# Mutations in an antibody Fv modelled against GfV-B65-ORF1

The target, GfV-B65-ORF1 from Ichnoviriform (possibly one domain of it): MIICLSLFFRSSIATMSGHLGGSEWVDKLVADIIACDNELQAYTQLEKIGTDEKIKMATIRAKKEMLIVELRRAVRFWSVVPAYIKDIILSSTM

The starting antibody Fv: VH: QVQLQQSGAEVKKPGESLKISCKGSGYDFTFHWIGWVRQMPGKGLEWMGIILPLVSLTRYSPSFQGQVTISADKSISTAYMQWSSLKASDTAMYYCARDIDEGDGLDFPFLPDAFDIWGQGTMVTVSS VL: DIQMTQSPSTLSASVGDRVTITCRASQSVKNNRAWYQQKPGKAPKLLIYQASTLQSGVPSRFSGSESGTEFTLTISSLQPDDFATYYCQQYFAGIFTFGQGTKLEIK

In silico complex, binder last:
Amino acid sequence: MIICLSLFFRSSIATMSGHLGGSEWVDKLVADIIACDNELQAYTQLEKIGTDEKIKMATIRAKKEMLIVELRRAVRFWSVVPAYIKDIILSSTM
Amino acid sequence: QVQLQQSGAEVKKPGESLKISCKGSGYDFTFHWIGWVRQMPGKGLEWMGIILPLVSLTRYSPSFQGQVTISADKSISTAYMQWSSLKASDTAMYYCARDIDEGDGLDFPFLPDAFDIWGQGTMVTVSS
Amino acid sequence: DIQMTQSPSTLSASVGDRVTITCRASQSVKNNRAWYQQKPGKAPKLLIYQASTLQSGVPSRFSGSESGTEFTLTISSLQPDDFATYYCQQYFAGIFTFGQGTKLEIK
């Protein structure tokens, strides 16, 4: 499943409310990353992975990397970043 | 000690709403999935859904999607299940249960696994 | 959805017996698999997770294994405390599925 990113692109409300709306937005980003991981893990448990499955996995990985970029941006001015968020961000080599 | 304490037994009529609770103590509540399991009288276990309180990530069994709402308030370490309109067929024991995963996996953190701690159950009786 | 069949539905056995309870999934996938014990009027108790890992505090006479679509719970020497209902469980692709249960009764 490809999640549309239009809700998050250039939103004036999200930009203007970064400090107060930031924790809710961060929670959504983290939730979406965890959902990607759960979906990817299901594919790794299949006996056979064909071309269609490989394409879907690549799509989910690309989405996860985009979400991690947005997460890094969303917490860049936080004075304290929780360890679980740091760990998620560090899981990307981008 | 790690515990899940559920709200008390309920006797309700069809059409009434209900919200039952599950309070965790003795561990970091927000980092563990909380599942809900139904057991109808004399029947087996049925998974209803799970929630990760850390980020309110919720998943429902297809059999229960749209019939209940699962939520959590991590500030008071409490998960909830809620019906907007009860039916007689909702008469059952309802358990909450903690998933053993604590979010420390390297490849796939926060992956559901199995329920290691169970609440005592909330008996819900719906009769006309 | 993956269908799961637990057998037998009822098992009569004597203290000291070796018993085996089996679950079969409809498809050959590896995933998180668990076993629970439930006594009348009580919440379920986790025995085995990850197919073969014994939960803390569970006696070593309990063991679990899996092969292909099938996974099993074995009690090596049945004790009086072991008469209960047993449930298997699998997690796959966002879904938990419980088996129908096996009632283990004293012969």
């Amino acid at each position: 499943m490809i999640i549309c990113l239009s809700l998050f692109f250039r939103s004036s409300i999200a930009t203007m409310s970064g400090h107060l709306g930031g924790s809710e937005w961060v929670d959504k980003l983290v939730a979406d990353i965890i959902a990607c991981d759960n979906e990817l893990q299901a594919y790794t448990q299949l006996e056979k992975i064909g071309t269609d499955e490989k394409i879907k996995m690549a799509t989910i990985r690309a989405k996860k990397e985009m979400l991690i970029v947005e997460l890094r941006r969303a917490v860049r001015f936080w004075s304290v970043v929780p360890a679980y968020i740091k760990d998620i961000i560090l899981s990307s080599t981008m | 000690q790690v515990q899940l304490q559920q709200s008390g037994a309920e006797v309700k009529k069809p059409g009434e709403s209900l919200k039952i609770s599950c309070k965790g103590s003795g561990y970091d509540f927000t980092f563990h999935w909380i599942g809900w399991v139904r057991q109808m009288p004399g029947k087996g276990l049925e998974w209803m859904g799970i929630i990760l309180p850390l980020v309110s990530l919720t998943r429902y069994s297809p059999s229960f999607q749209g019939q209940v709402t699962i939520s959590a308030d991590k500030s008071i370490s409490t998960a909830y299940m809620q019906w907007s309109s009860l039916k007689a067929s909702d008469t059952a024991m309802y358990y909450c249960a903690r998933d053993i995963d604590e979010g420390d996996g390297l490849d796939f953190p926060f992956l559901p696994d199995a329920f290691d701690i169970w609440g005592q159950g909330t008996m819900v009786t719906v009769s006309s | 959805d993956i269908q799961m069949t637990q057998s037998p539905s009822t098992l009569s056995a004597s203290v000291g017996d070796r018993v085996t309870i089996t679950c079969r999934a409809s498809q050959s996938v590896k995933n998180n698999r668990a076993w629970y014990q439930q006594k009348p009027g009580k919440a379920p108790k986790l025995l085995i997770y990850q197919a073969s890992t014994l939960q803390s505090g569970v006696p070593s006479r309990f063991s679990g294994s899996e092969s292909g679509t099938e996974f099993t719970l074995t009690i090596s020497s049945l004790q009086p405390d072991d008469f209960a209902t047993y449930y298997c469980q699998q997690y796959f692709a966002g879904i938990f599925t419980f088996g129908q249960g096996t009632k283990l009764e004293i012969k």

The site was mostly helical, running from D27 to Q45 and on to loop residues L46 and E47, with Y84 contributed by another helical stretch. Heavy-chain residues are prefixed H: and light-chain residues L:, numbered sequentially along each chain. Residues without a prefix belong to the target.

At the start, CDR-H1 and CDR-H2 covered V30, A31, I34 and Y84, and framework residue H:K74 formed a salt bridge with D27. CDR-H3 lay along I34 to Q41, while the light chain reached N38 and the stretch from A42 to E47.

All structures and outcomes here were computed from models of the complex, and none was measured. Each variant was compared with its parent, the best design up to that point.

## F to I at position H:31 and L to F at position H:54

This variant scored far below the parent. H:F31 and H:L54 had both rested on Y84. H:I31 made no steady contact, while H:F54 touched V30, I34 and Y84, and H:L52 gained I34. Losing the ring at H:31 may have outweighed these gains, or the ring at H:54 may have fitted poorly.

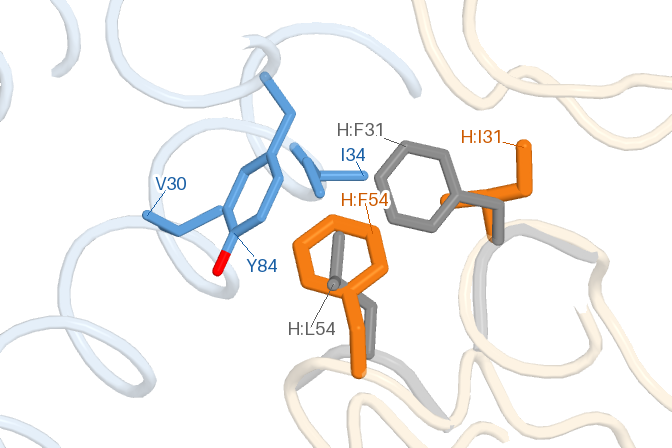
F to I at H:31 and L to F at H:54 near V30, I34 and Y84, with old side chains gray, new ones orange and target residues blue. The close-ups each come from a single predicted structure, whose polar contacts are dashed; the discussion ignores those that don't recur across predictions.

## F to Y at position H:110

Tyrosine here made a poorer predicted binder. H:F110, in CDR-H3, had packed against I34 and formed a backbone hydrogen bond to N38. H:Y110 kept I34 and reached I88, and H:L111 picked up D37, but the bond to N38 disappeared. Accommodating the hydroxyl among hydrophobic residues may have shifted the loop.

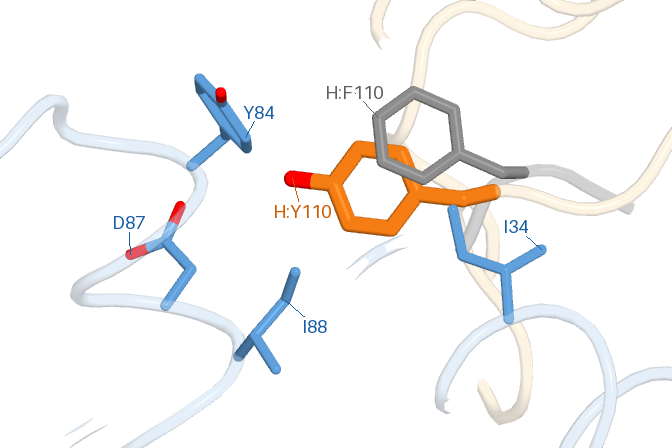
F to Y at H:110, with I34, Y84, D87 and I88.

## F to L at position H:31 and V to A at position L:29

The pair scored below the parent. H:L31 only grazed Y84, where phenylalanine had packed, although H:P109 gained S91. L:29 was marginal to Q45 with either side chain. Both aliphatic replacements at H:31 had thus weakened the Y84 contact, suggesting a need for the ring, though neither was tested alone.

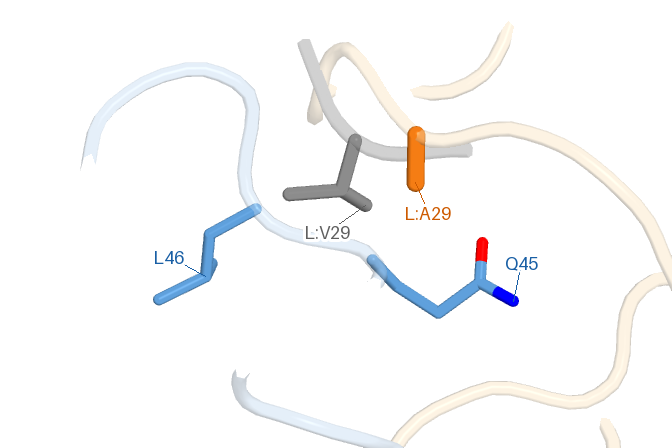
V to A at L:29, beside Q45 and L46.

## D to P at position H:107 and P to L at position H:112

These CDR-H3 mutations gave a better predicted binder, which became the parent. H:D107 had skimmed D37, and H:P107 lay just as lightly against D37 and K64. H:P112 had hardly met N38, whereas H:L112 formed a backbone hydrogen bond to Q41.

The surrounding contacts rearranged. L:Y91 exchanged its hydrogen bond to N38 for a backbone one to Q45, L:N32 settled against Q45, and H:L52 gained I34. H:F108 lost Q41 and H:L111 lost N38. Removing a carboxylate near D37 may have eased repulsion, and replacing proline at H:112 freed a backbone amide, but neither mutation can be credited separately.

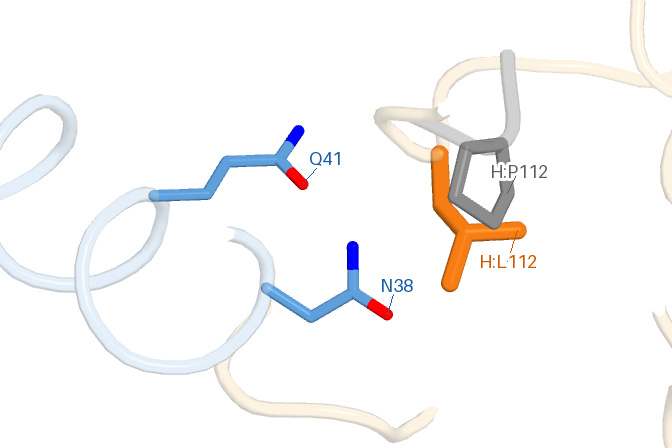
P to L at H:112, with N38 and Q41.

## L to E at position H:52 and V to F at position L:29

The variant fell far below the parent. H:L52 had packed against I34 and L:V29 against Q45, but the mutated Fv could not be placed reliably, so its contacts were unknown. A charge against hydrophobic I34 and extra bulk in CDR-L1 were both plausible causes.

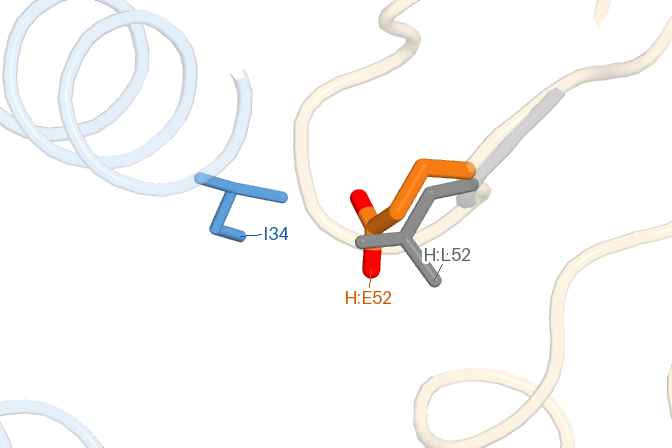
L to E at H:52 beside I34, with the variant laid onto the parent's pose.

## K to R at position L:30

Arginine scored level with the parent and was not kept. L:K30 had packed against Q45 and joined it in a backbone-to-backbone hydrogen bond. L:R30 kept that bond and traded the packing for further hydrogen bonding to Q45. Either long, basic side chain seemed to serve.

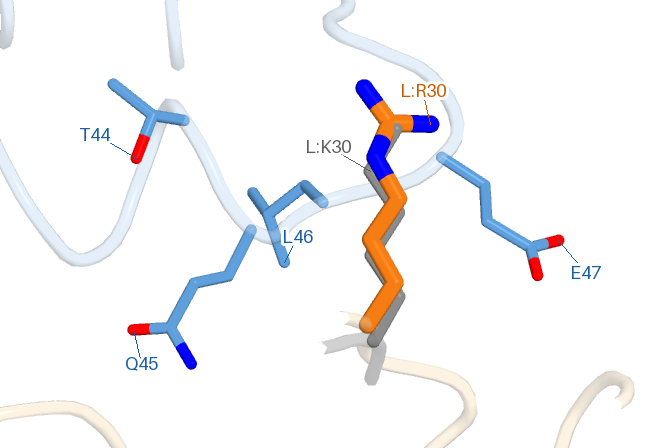
K to R at L:30, with T44, Q45, L46 and E47.

## F to L at position H:108

Predicted binding was essentially unchanged, and the parent stayed. Leucine lay against D37 and L40 as phenylalanine had, suggesting that the aromatic ring offered nothing special here.

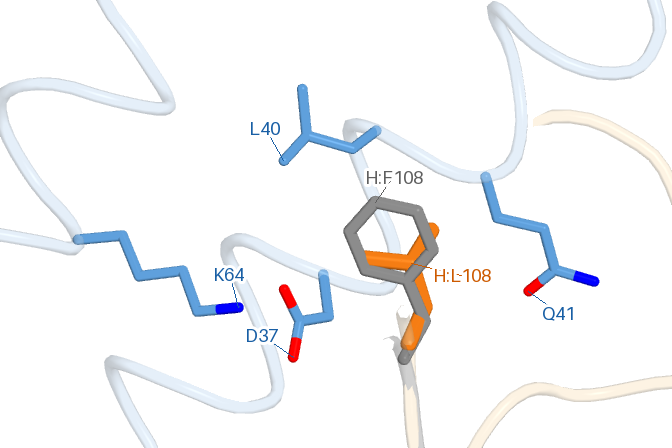
F to L at H:108, with D37, L40, Q41 and K64.

## L to I at position H:111 and F to L at position L:92

Together these made a poorer predicted binder. H:I111 retained the contact with Q41. In CDR-L3, however, L:F92 had spanned A42, Q45 and L46, and L:L92 reached only Q45. Elsewhere, H:L52 lost I34 and L:K30 its packing on Q45, while H:F108 gained Q41 and T44 and L:S28 gained E47. Reduced coverage at L:92 was the likelier cause, though it was not isolated.

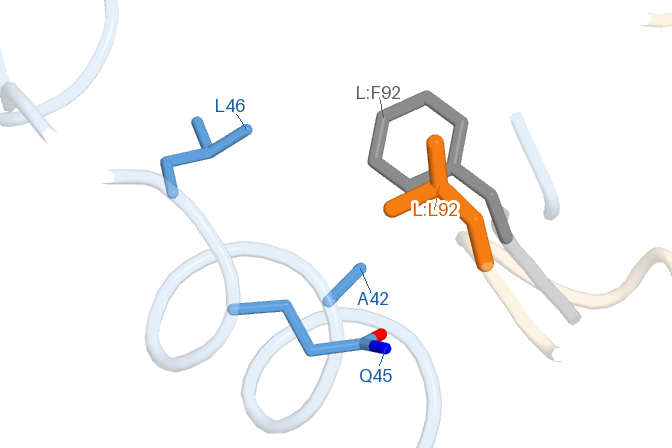
F to L at L:92, with A42, Q45 and L46.

## Y to K at position L:91

Lysine scored far below the parent. L:Y91 had formed a backbone hydrogen bond to Q45, whereas L:K91 bonded to Q41. H:L112 lost its own bond to Q41, and H:L111 returned to N38. The flexible, charged side chain may have competed for Q41 and unsettled the junction of the two chains.

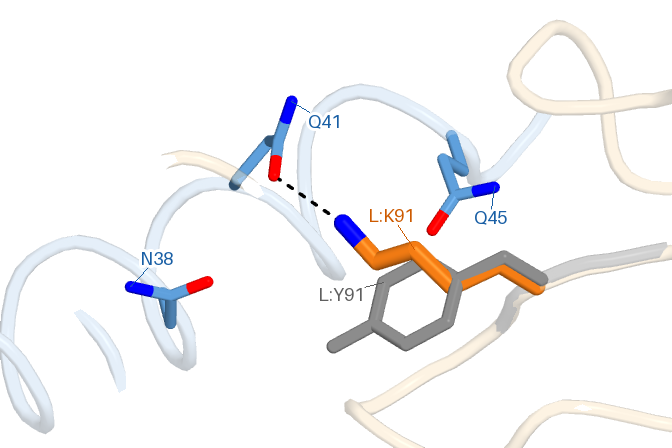
Y to K at L:91, with N38, Q41 and Q45.

## K to S at position L:30

This variant was a poorer predicted binder. Serine preserved the backbone-to-backbone bond with Q45 but lost the packing against it. Since arginine had been tolerated, side-chain length, positive charge or both appeared to matter.

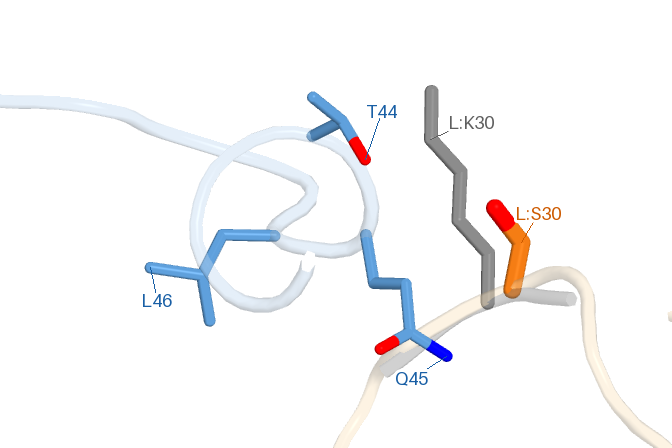
K to S at L:30, with T44, Q45 and L46.

## F to R at position H:108

Arginine scored above the parent and was carried forward. H:F108 had lain against D37 and L40, yet H:R108 held no steady target contact, so the contacts did not explain the gain. A general attraction to acidic residues such as D37 and D87 was one possibility, consistent with uncharged leucine having made no difference.

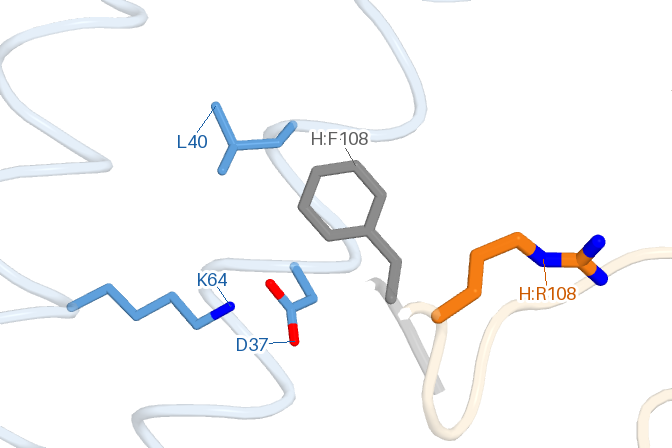
F to R at H:108, with D37, L40 and K64.

## L to F at position H:57

The larger residue made a poorer predicted binder. H:F57, in CDR-H2, kept leucine's contacts with A31 and I34 and added A35. At I34, H:W33 came into contact while H:L52 dropped away. The ring may have disturbed a snug fit against the helix despite covering more of it.

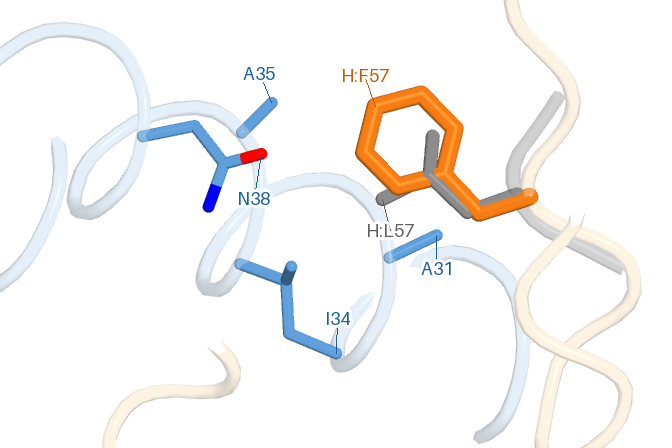
L to F at H:57, with A31, I34, A35 and N38.

## S to H at position L:28

Histidine scored about the same as the parent and was not retained. L:S28 by now only brushed E47, while L:H28 packed against it. This added contact at the edge of the site apparently counted for little.

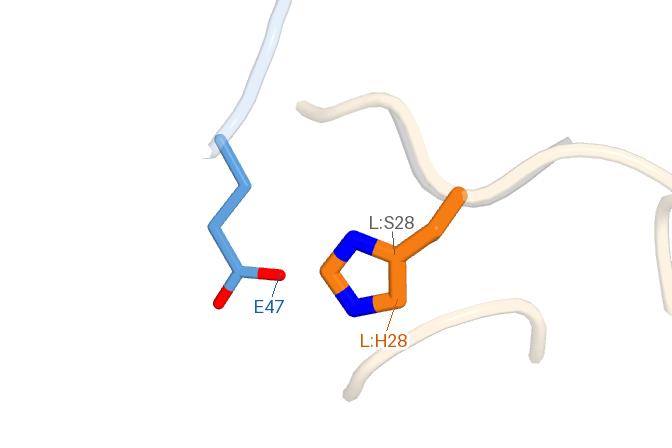
S to H at L:28, beside E47.

## P to R at position H:109

This mutation gave a better predicted binder and a new parent. Proline had scarcely reached D37, whereas H:R109 lay against it, and H:P107 gained D87 and S91. No salt bridge was seen, but positive charge beside D37 and a reshaped loop could both have helped.

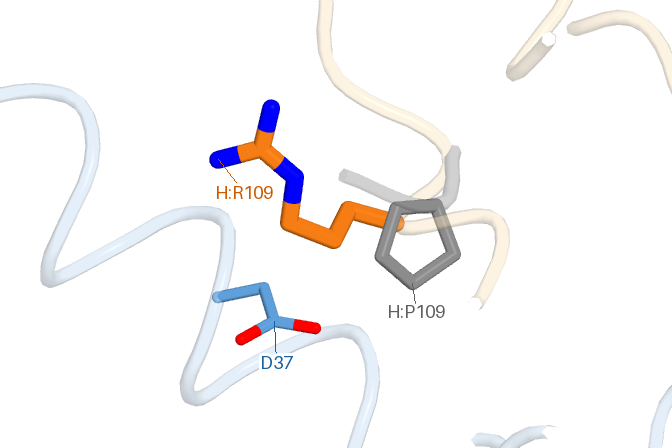
P to R at H:109, beside D37.

## L to Y at position H:52 and F to I at position H:110

The combination scored below the parent. Both new residues still packed against I34, and H:I110 kept the backbone hydrogen bond to N38. Contact with D87 passed from H:P107 to H:R108. These modest changes did not explain the decline, although the fit around I34 may have been sensitive to side-chain shape.

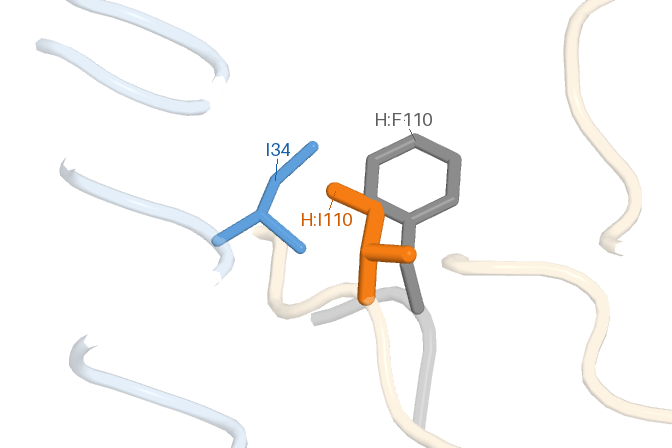
F to I at H:110, beside I34.

## L to E at position H:112 and Y to R at position L:91

The result was a far poorer predicted binder. H:E112 lost the backbone hydrogen bond to Q41 and only skirted N38 and Q41. L:R91 bonded to Q41 instead of Q45, and H:L111 regained N38, both as with lysine at L:91. H:P107 lost S91, H:R109 lost D37, and L:K30 lost a hydrogen bond to Q45. The repeated pattern implicated a basic residue at L:91, though glutamate may have added to the damage.

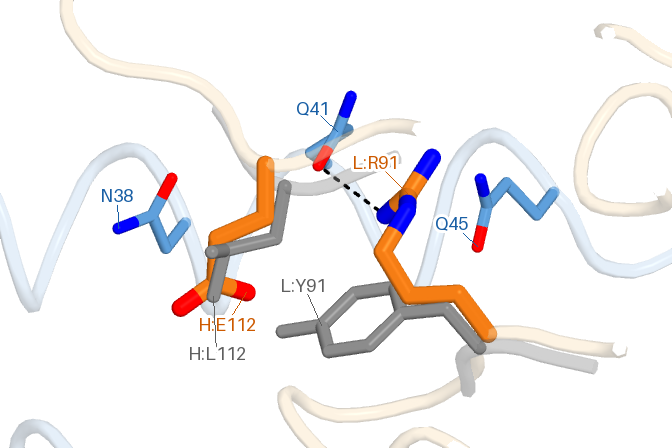
L to E at H:112 and Y to R at L:91, with N38, Q41 and Q45.

## R to E at position H:109 and L to Q at position H:112

This variant scored far below the parent. H:R109 had lain against D37 and H:L112 had bonded to Q41, but no dependable pose emerged after mutation. Repulsion between glutamate and D37 would fit the earlier gain from arginine, though the loss of leucine could also have contributed.

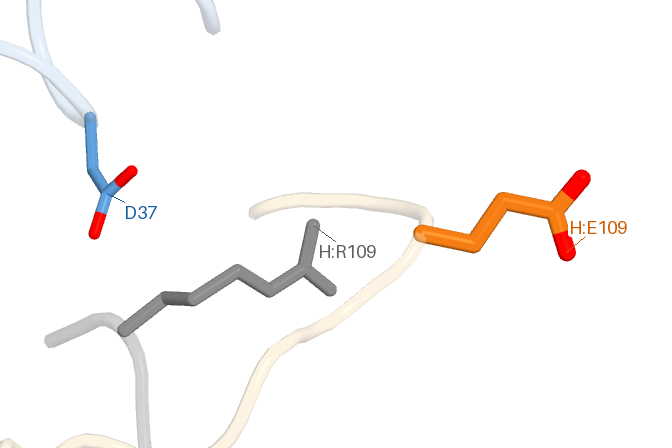
R to E at H:109 beside D37, with the variant laid onto the parent's pose.

## P to H at position H:107

Histidine neither raised nor lowered predicted binding appreciably, and proline was kept. H:P107 had packed against D87, I88 and S91, while H:H107 retained only S91. Neither proline itself nor its wider contact seemed essential.

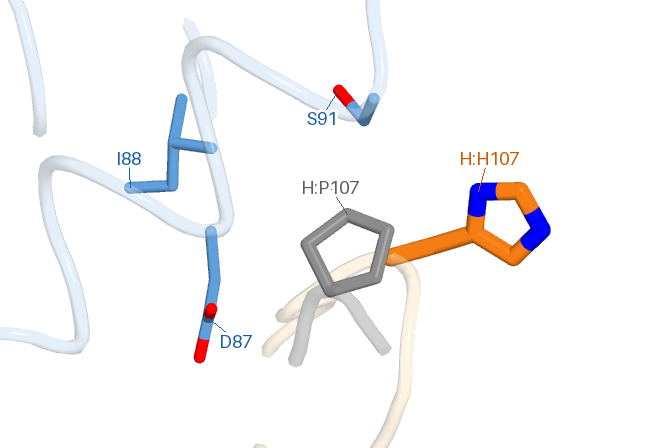
P to H at H:107, with D87, I88 and S91.

## The best design

The best design overall: VH: QVQLQQSGAEVKKPGESLKISCKGSGYDFTFHWIGWVRQMPGKGLEWMGIILPLVSLTRYSPSFQGQVTISADKSISTAYMQWSSLKASDTAMYYCARDIDEGDGLPRRFLLDAFDIWGQGTMVTVSS VL: DIQMTQSPSTLSASVGDRVTITCRASQSVKNNRAWYQQKPGKAPKLLIYQASTLQSGVPSRFSGSESGTEFTLTISSLQPDDFATYYCQQYFAGIFTFGQGTKLEIK

It scored far above the starting Fv and had a confidently predicted interface. All the retained mutations lay in CDR-H3: D to P at position H:107, F to R at H:108, P to R at H:109 and P to L at H:112. That loop now touched D87, I88 and S91 as well as I34, D37, N38 and Q41. The light chain, unchanged in sequence, had gathered around Q45.

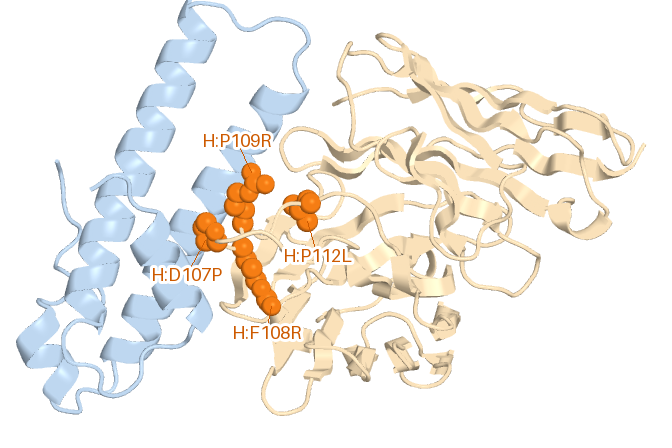
The whole final complex, with the target pale blue, the binder pale orange and side chains that differ from the start as orange spheres.

## What the predictions favored

On the hydrophobic patch of V30, A31, I34 and Y84, the predictions favored the original nonpolar side chains: phenylalanine at H:31 and H:110, and leucine at H:52, H:54 and H:57. H:V55 also packed there but was never varied. Every variant that altered this group scored lower, even when it added contacts, though only H:57 and H:110 were changed alone.

Near D37 and D87, they favored a basic CDR-H3, with arginine at H:108 and H:109 and proline or histidine at H:107. Around Q41 and Q45, they favored leucine at H:112 and tyrosine at L:91 with their backbone hydrogen bonds, a long basic residue at L:30, and phenylalanine at L:92 across A42, Q45 and L46. The evidence for H:112 and L:92 came only from paired mutations.

The clearest things to avoid were a basic residue at L:91, serine at L:30, tyrosine at H:110 and phenylalanine at H:57. Glutamate at H:52, H:109 or H:112 appeared only in far poorer predicted binders, always alongside another mutation. Positive charge seemed useful near the target's aspartates, but was disfavored where the two chains met over Q41.